# Shaping a nanobody against a DUF3240 protein

The target is a DUF3240 domain-containing protein from Flavobacteriaceae.

Target sequence: MKLLIITAVAAYDKAIRQMLKISEVKTFSYQNVKGFRGLPSEVEDENWFGSSRNESQSILYYAFVENKNVDQLFKLVEEFNGKQEVLSKVHLAVVNIERSN

Starting nanobody, numbered sequentially along the chain: QVQLQESGGGLVQAGGSLRLSCAASGRTISGYLLGWYRQAPGKEREFVATIYRSGVTYYADSVKGRFTISRDNAKNTVYLQMNSLKPEDTAVYYCAAASKFLALLDGGGDDVDYWGQGTQVTVSS

A model of the two together, with the target as the first chain:
Amino acid sequence: MKLLIITAVAAYDKAIRQMLKISEVKTFSYQNVKGFRGLPSEVEDENWFGSSRNESQSILYYAFVENKNVDQLFKLVEEFNGKQEVLSKVHLAVVNIERSN
Amino acid sequence: QVQLQESGGGLVQAGGSLRLSCAASGRTISGYLLGWYRQAPGKEREFVATIYRSGVTYYADSVKGRFTISRDNAKNTVYLQMNSLKPEDTAVYYCAAASKFLALLDGGGDDVDYWGQGTQVTVSS
């Protein structure tokens, strides 16, 4: 059994849920988070009205999955990320579970 | 513009097999998400199977383990191999194509860009 961890901007929520469905990940948990990306100092100088230009509305997803689901999901995420015109990508990691119930 | 033409439908006894083909013309299918839908008399069109550009496949629960979708980009054709057929599989089967990522999931195919004309599959008991 593995732990899937996915983070992405909230705008990708529908696509991520569809990729999870296609990969037969039937259950998952999620929470809203702030995403932070460091930018060149020139961009930070433009943020003088107190807006958080380095932060984004993001979602963190997590699910307990079997190995067969992992390969399909990676293929779909790679296809999705390859089609995006902007810097924002879906980030997917898989962690081995030492012990679970 | 893509034109889709199904073939391979017909009458078969329960437990039998059929292979549907869908030949595409106008453009190559390599950049498309491809799938199959079906519509039985008096019912709404329902999802059967999708094959993604990456080769990932997805099936409706009712056909999983019995049906196999595949594609041959060199022949510009998508296939549906139907094994262990049941009377409940009787329907008009439609080939479908979409350019939008993650189209061709669940429901009646709202995201489908191109439909075939359909081929009748009849499974007798």

Every structure and binding outcome here comes from computation, not experiment.

## CDR2 tyrosines and the surface around target Ile22

What happens on changing binder tyrosine 58 to glutamine? The tyrosine rests against target Lys21 and Ile22. Predicted binding is reduced relative to the starting design, which remains the reference. Gln58 only grazes Ile22, and binder Arg53 loses its salt bridge to target Glu79. The neutral amide probably offers nothing to replace the ring's packing.

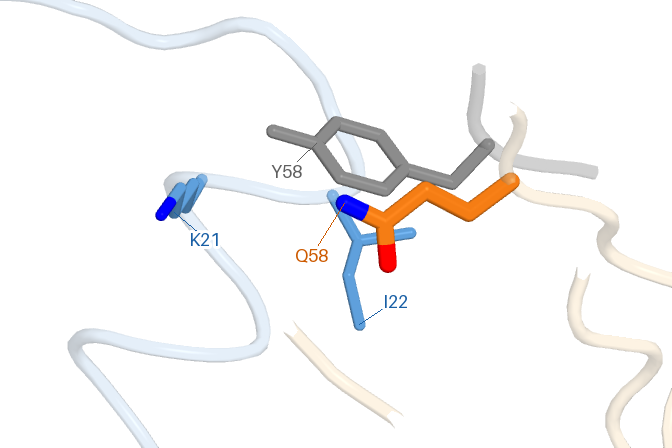
Tyrosine 58 to glutamine beside Lys21 and Ile22, with the old side chain gray, the new one orange and target residues blue. These views use one predicted model apiece and draw its polar contacts as dashes; the text goes by what most predictions agree on, which may be fewer bonds.

How does tyrosine 52 to arginine fare? This binder ring lies on target Ile22 and Leu76. The modelled interface deteriorates. The variant cannot be placed reliably, so its contacts are unknown, but a charged group plausibly suits these hydrophobic residues poorly.

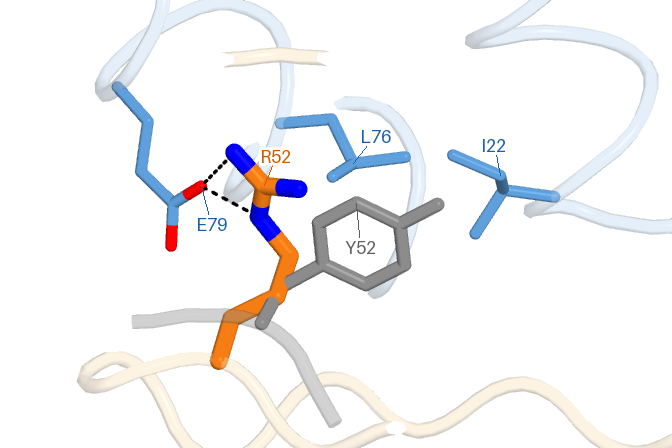
Tyrosine 52 to arginine, with target Ile22, Leu76 and Glu79.

What about tyrosine 52 to lysine, at the same contact with target Ile22 and Leu76? Predicted binding is greatly reduced. Again no dependable pose emerges, and the two results together suggest that this patch prefers a ring to a flexible, positive chain.

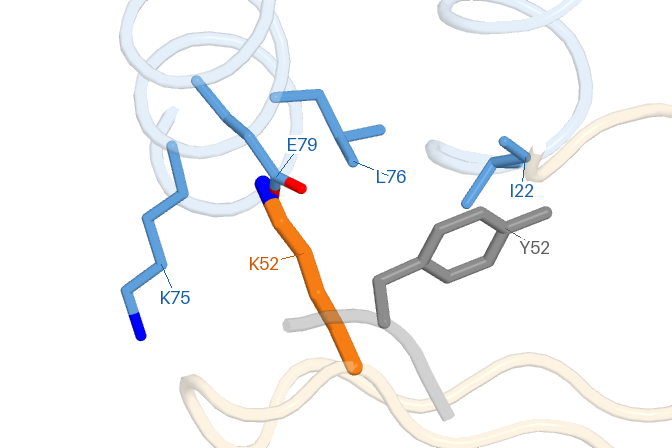
Tyrosine 52 to lysine, laid onto the reference pose, with target Ile22, Lys75, Leu76 and Glu79.

What does tyrosine 58 to aspartate do where the ring meets target Lys21 and Ile22? Predicted binding is essentially unchanged, and the reference stays. Asp58 still contacts Ile22. Binder Leu102 trades target Met19 for Lys14, while binder Leu105 leaves Ile22. A negative charge near Lys21 may offset the missing ring, although no new salt bridge appears.

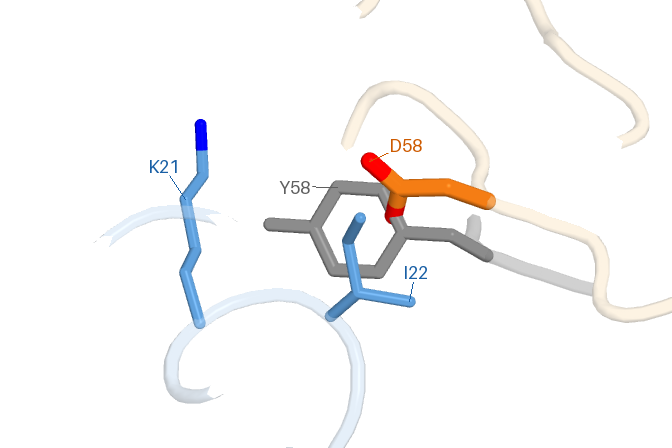
Tyrosine 58 to aspartate, with target Lys21 and Ile22.

In CDR3, what follows from leucine 105 to methionine? The leucine sits against target Gln18 and Ile22. The modelled interface holds about level, and the change is not kept. Methionine reaches both residues too, so either hydrophobic chain seems adequate.

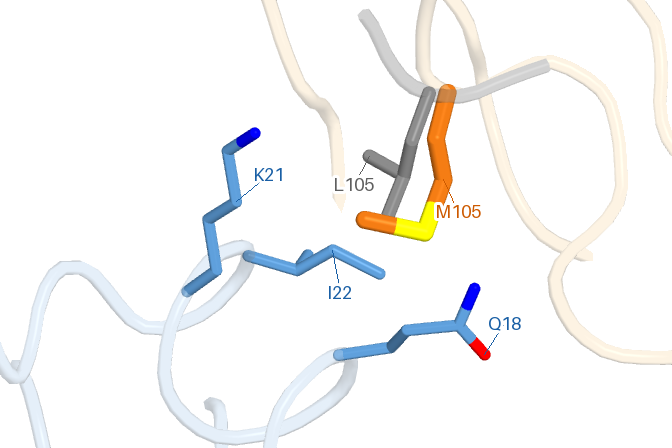
Leucine 105 to methionine, with target Gln18, Lys21 and Ile22.

And tyrosine 58 to lysine, again replacing the ring on target Lys21 and Ile22? The modelled interface deteriorates sharply, leaving no trustworthy pose. Repulsion from Lys21 would fit the pattern at this position, where a negative replacement is tolerated, a neutral one costs something and a positive one costs most.

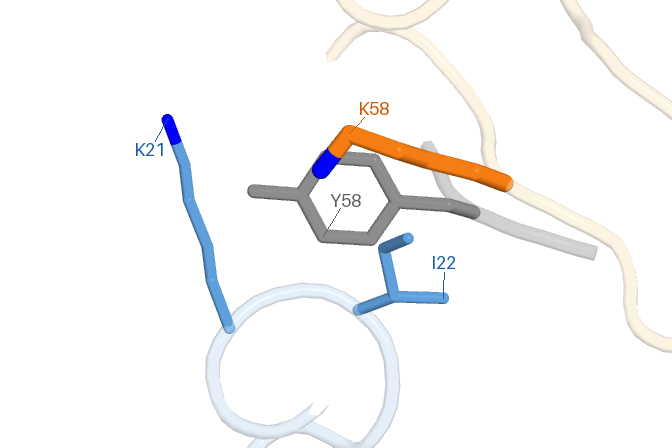
Tyrosine 58 to lysine, with target Lys21 and Ile22.

## The patch around target Leu76 and Phe80

What comes of pairing tyrosine 52 to phenylalanine with aspartate 110 to serine? The tyrosine touches target Ile22 and Leu76, while the aspartate has no consistent target partner. Predicted binding is improved, and this variant becomes the reference. Phe52 keeps both contacts and adds target Glu79, and Ser110 remains unengaged. Binder Leu102 loses target Met19, and binder Asp106 loses its salt bridge to target Lys21. Dropping the hydroxyl may suit the hydrophobic patch, but neither change is tested alone.

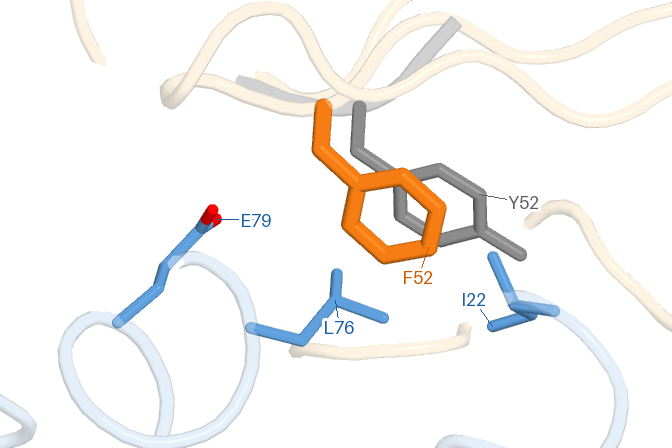
Tyrosine 52 to phenylalanine, with target Ile22, Leu76 and Glu79.

Does phenylalanine 101 to methionine make a difference? In the reference, this CDR3 ring spans target Met19, Leu76, Glu79 and Phe80. Predicted binding is roughly unchanged, so the reference stands. Met101 holds all but Met19, and binder Asp106 regains its bridge to target Lys21. A flexible nonpolar chain can apparently do much of the ring's job.

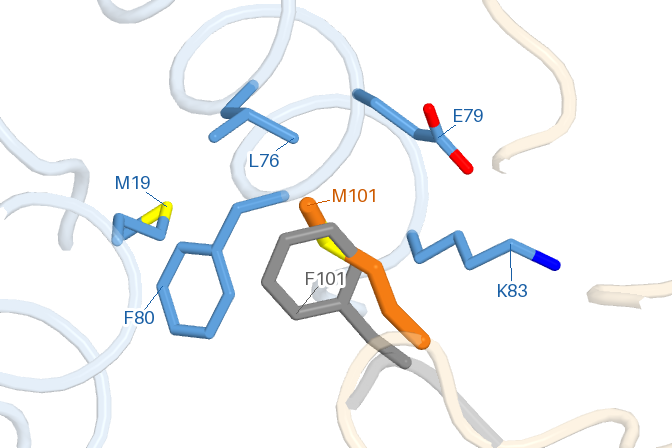
Phenylalanine 101 to methionine, with target Met19, Leu76, Glu79, Phe80 and Lys83.

What is the effect of phenylalanine 52 to proline? The ring covers target Ile22, Leu76 and Glu79. Predicted binding is strongly reduced. Pro52 reaches only Leu76, although binder Ser54 picks up target Lys75 and binder Val56 picks up target Ile22 and Gln72. Proline is probably too short to cover the patch, and its rigid backbone may distort CDR2.

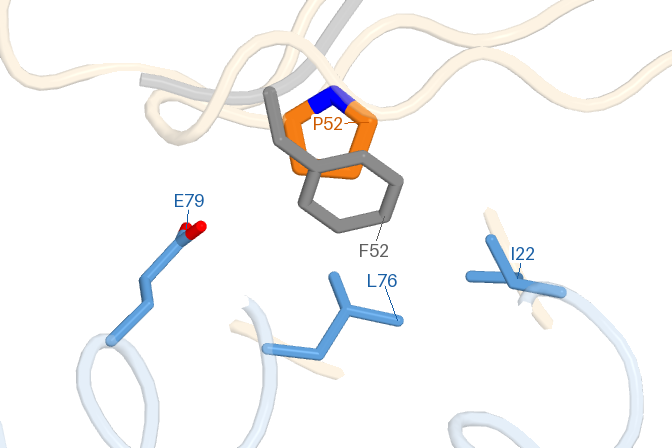
Phenylalanine 52 to proline, with target Ile22, Leu76 and Glu79.

## CDR3 along the target helix from Ala15 to Ile22

How do serine 99 to leucine, phenylalanine 101 to methionine and leucine 102 to phenylalanine act together? Ser99 has no regular target contact, Phe101 meets target Met19, Leu76, Glu79 and Phe80, and Leu102 meets target Ala15 and Gln18. The modelled interface improves, and all three changes enter the reference. Leu99 has no steady partner, Met101 retains the ring's partners, and Phe102 adds target Met19, Ile22 and Phe80. Binder Ser54 gains target Lys75, and binder Asp106 again pairs with target Lys21. The wider reach of Phe102 across two helices is a likely contributor, though this variant does not isolate it.

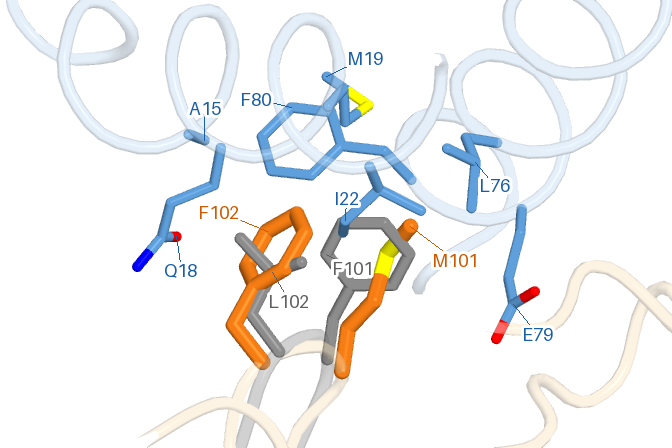
Phenylalanine 101 to methionine and leucine 102 to phenylalanine, with target Ala15, Gln18, Met19, Ile22, Leu76, Glu79 and Phe80.

What results from arginine 53 to threonine, phenylalanine 102 to tyrosine and leucine 105 to lysine? Arg53 forms a salt bridge with target Glu79, Phe102 contacts target Ala15, Gln18, Met19, Ile22 and Phe80, and Leu105 lies on Gln18 and Ile22. Predicted binding is reduced by a wide margin. Thr53 hydrogen-bonds to Glu79, and binder Leu99 gains a backbone hydrogen bond to target Lys83. However, Tyr102 keeps only Ala15 and Gln18, and Lys105 leaves Ile22 and sits near target Lys21. Lost hydrophobic packing and charge repulsion may share the blame.

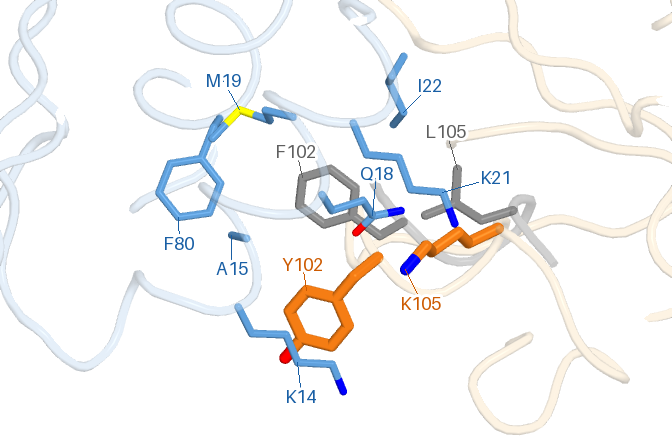
Phenylalanine 102 to tyrosine and leucine 105 to lysine, with target Lys14, Ala15, Gln18, Met19, Lys21, Ile22 and Phe80.

What if phenylalanine 52 to tyrosine accompanies phenylalanine 102 to alanine? Phe52 rests on target Ile22 and Leu76, while Phe102 links the target's Ala15 helix to Phe80. The modelled interface deteriorates severely. Tyr52 keeps both partners, but Ala102 merely brushes target Lys14 and Gln18. Target Lys21 gains contact with binder Tyr58 and loses its bridge to binder Asp106. The space vacated at position 102 looks like the larger problem.

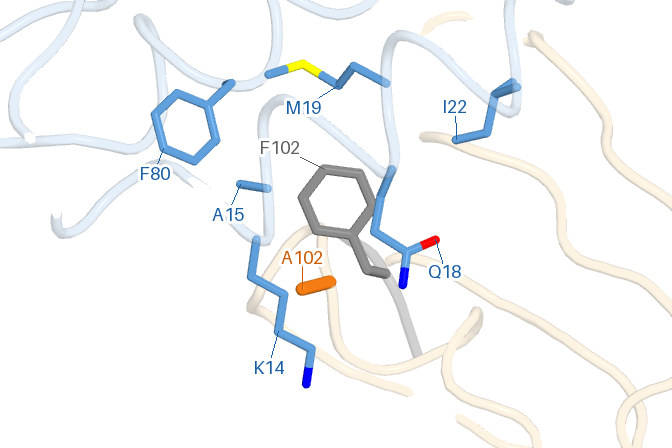
Phenylalanine 102 to alanine, with target Lys14, Ala15, Gln18, Met19, Ile22 and Phe80.

## The loops across both target helices

How does the design respond to valine 56 to glutamine? This CDR2 valine nestles against target Gln72, Lys75 and Leu76. Predicted binding is much reduced. Gln56 loses Lys75, and binder Ser54 loses both Lys75 and its hydrogen bonds to target Glu79. The longer, polar chain may push the neighboring part of the loop out of position.

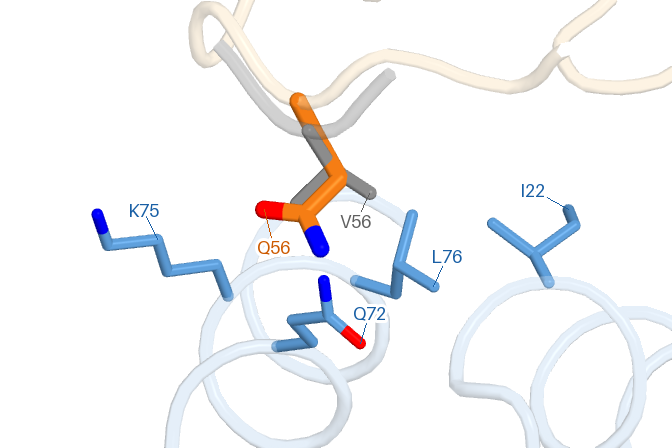
Valine 56 to glutamine, with target Ile22, Gln72, Lys75 and Leu76.

Where do phenylalanine 52 to tyrosine, methionine 101 to leucine and phenylalanine 102 to asparagine lead? Phe52 touches target Ile22 and Leu76, Met101 touches target Met19, Leu76, Glu79 and Phe80, and Phe102 spans both helices. The modelled interface deteriorates greatly. Tyr52 holds its contacts, but Leu101 keeps just Met19 and Phe80, and Asn102 just target Gln18. New contacts from binder Tyr58 to target Lys21 and from binder Leu99 to target Lys83 do not compensate. Thinner hydrophobic coverage by CDR3 is the probable cause.

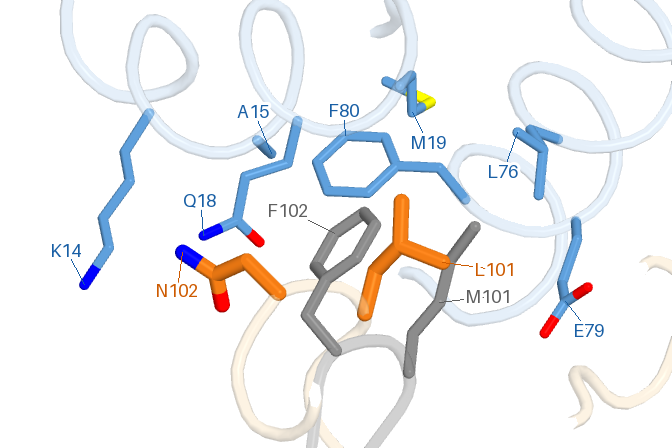
Methionine 101 to leucine and phenylalanine 102 to asparagine, with target Lys14, Ala15, Gln18, Met19, Leu76, Glu79 and Phe80.

What about phenylalanine 102 to leucine with leucine 104 to glycine? The ring bridges the target helices, whereas Leu104 makes no lasting target contact. Predicted binding is reduced. Leu102 touches target Ala15, Gln18 and Met19 but misses Ile22 and Phe80, and Gly104 has no steady partner. Binder Arg53 and Asp106 lose their salt bridges and binder Leu105 leaves Gln18, though binder Leu99 gains a backbone hydrogen bond to target Lys83. Leucine probably fills the site less fully, and glycine may loosen the loop.

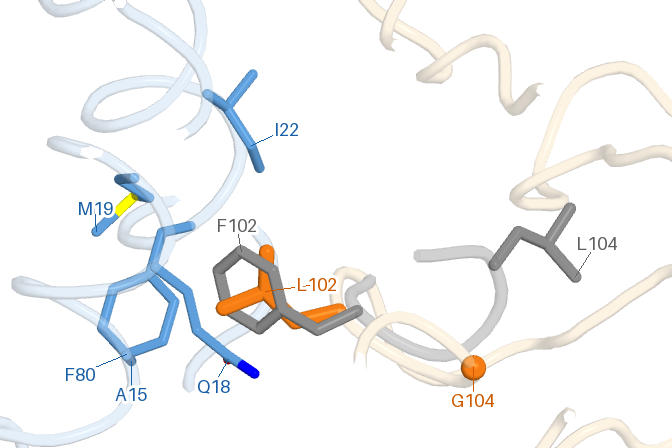
Phenylalanine 102 to leucine and leucine 104 to glycine, with target Ala15, Gln18, Met19, Ile22 and Phe80.

What happens when valine 56 to glutamine is combined with aspartate 106 to glycine? The valine contacts target Gln72, Lys75 and Leu76, and the aspartate pairs with target Lys21. Predicted binding is heavily reduced, and the pose is too uncertain to interpret. Gln56 is already very costly alone, so the salt bridge's worth cannot be judged here.

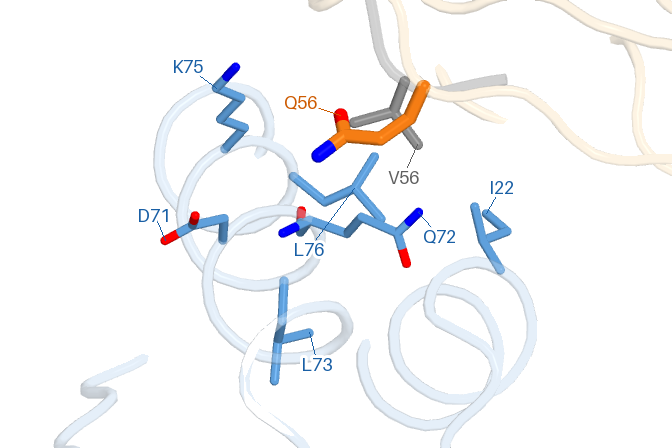
Valine 56 to glutamine, with target Ile22, Asp71, Gln72, Leu73, Lys75 and Leu76.

In CDR1, what does leucine 33 to valine do? The leucine makes only glancing contact with target Glu79. The modelled interface improves, and the variant becomes the reference. Val33 touches Glu79 just as lightly, so the contacts do not explain the gain.

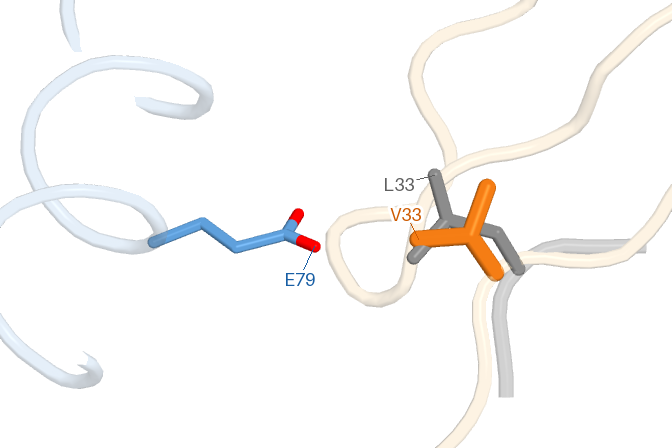
Leucine 33 to valine, with target Glu79.

## What this target wants from a binder

The best design carries leucine 33 to valine, tyrosine 52 to phenylalanine, serine 99 to leucine, phenylalanine 101 to methionine, leucine 102 to phenylalanine and aspartate 110 to serine. Its predicted binding is greatly improved over the start, and its interface is modelled with moderate confidence.

Final sequence: QVQLQESGGGLVQAGGSLRLSCAASGRTISGYVLGWYRQAPGKEREFVATIFRSGVTYYADSVKGRFTISRDNAKNTVYLQMNSLKPEDTAVYYCAAALKMFALLDGGGSDVDYWGQGTQVTVSS

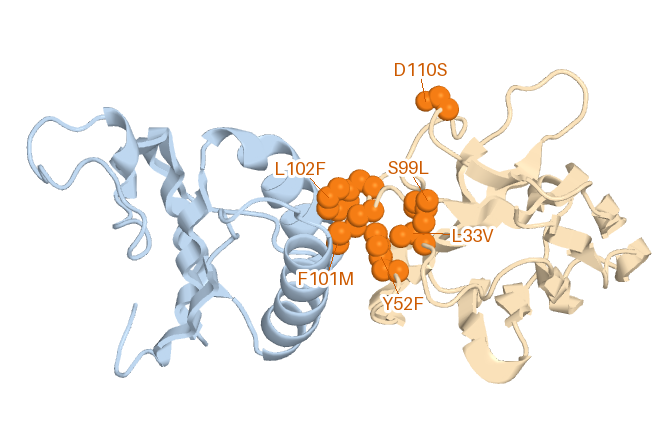
The final complex, with the target pale blue, the binder pale orange and side chains that differ from the start as orange spheres.

The predictions favor hydrophobic coverage of target Met19, Ile22, Leu76 and Phe80. On the binder, that means phenylalanine at 52 and 102, a compact valine at 56, methionine or phenylalanine at 101, and leucine or methionine at 105. Valine is also preferred to leucine at 33, for reasons that remain unclear.

Polar contacts border this patch in the best model. Binder Arg53 and Ser54 engage target Glu79, while binder Tyr58 and Asp106 engage target Lys21. The Asp106 salt bridge seems dispensable, since one improved variant lacks it.

The predictions disfavor positive charge or proline at binder position 52, glutamine at 56, and lysine or glutamine at 58. They also argue against smaller or more polar residues at 102 and lysine at 105, although those changes appear only in combination with others.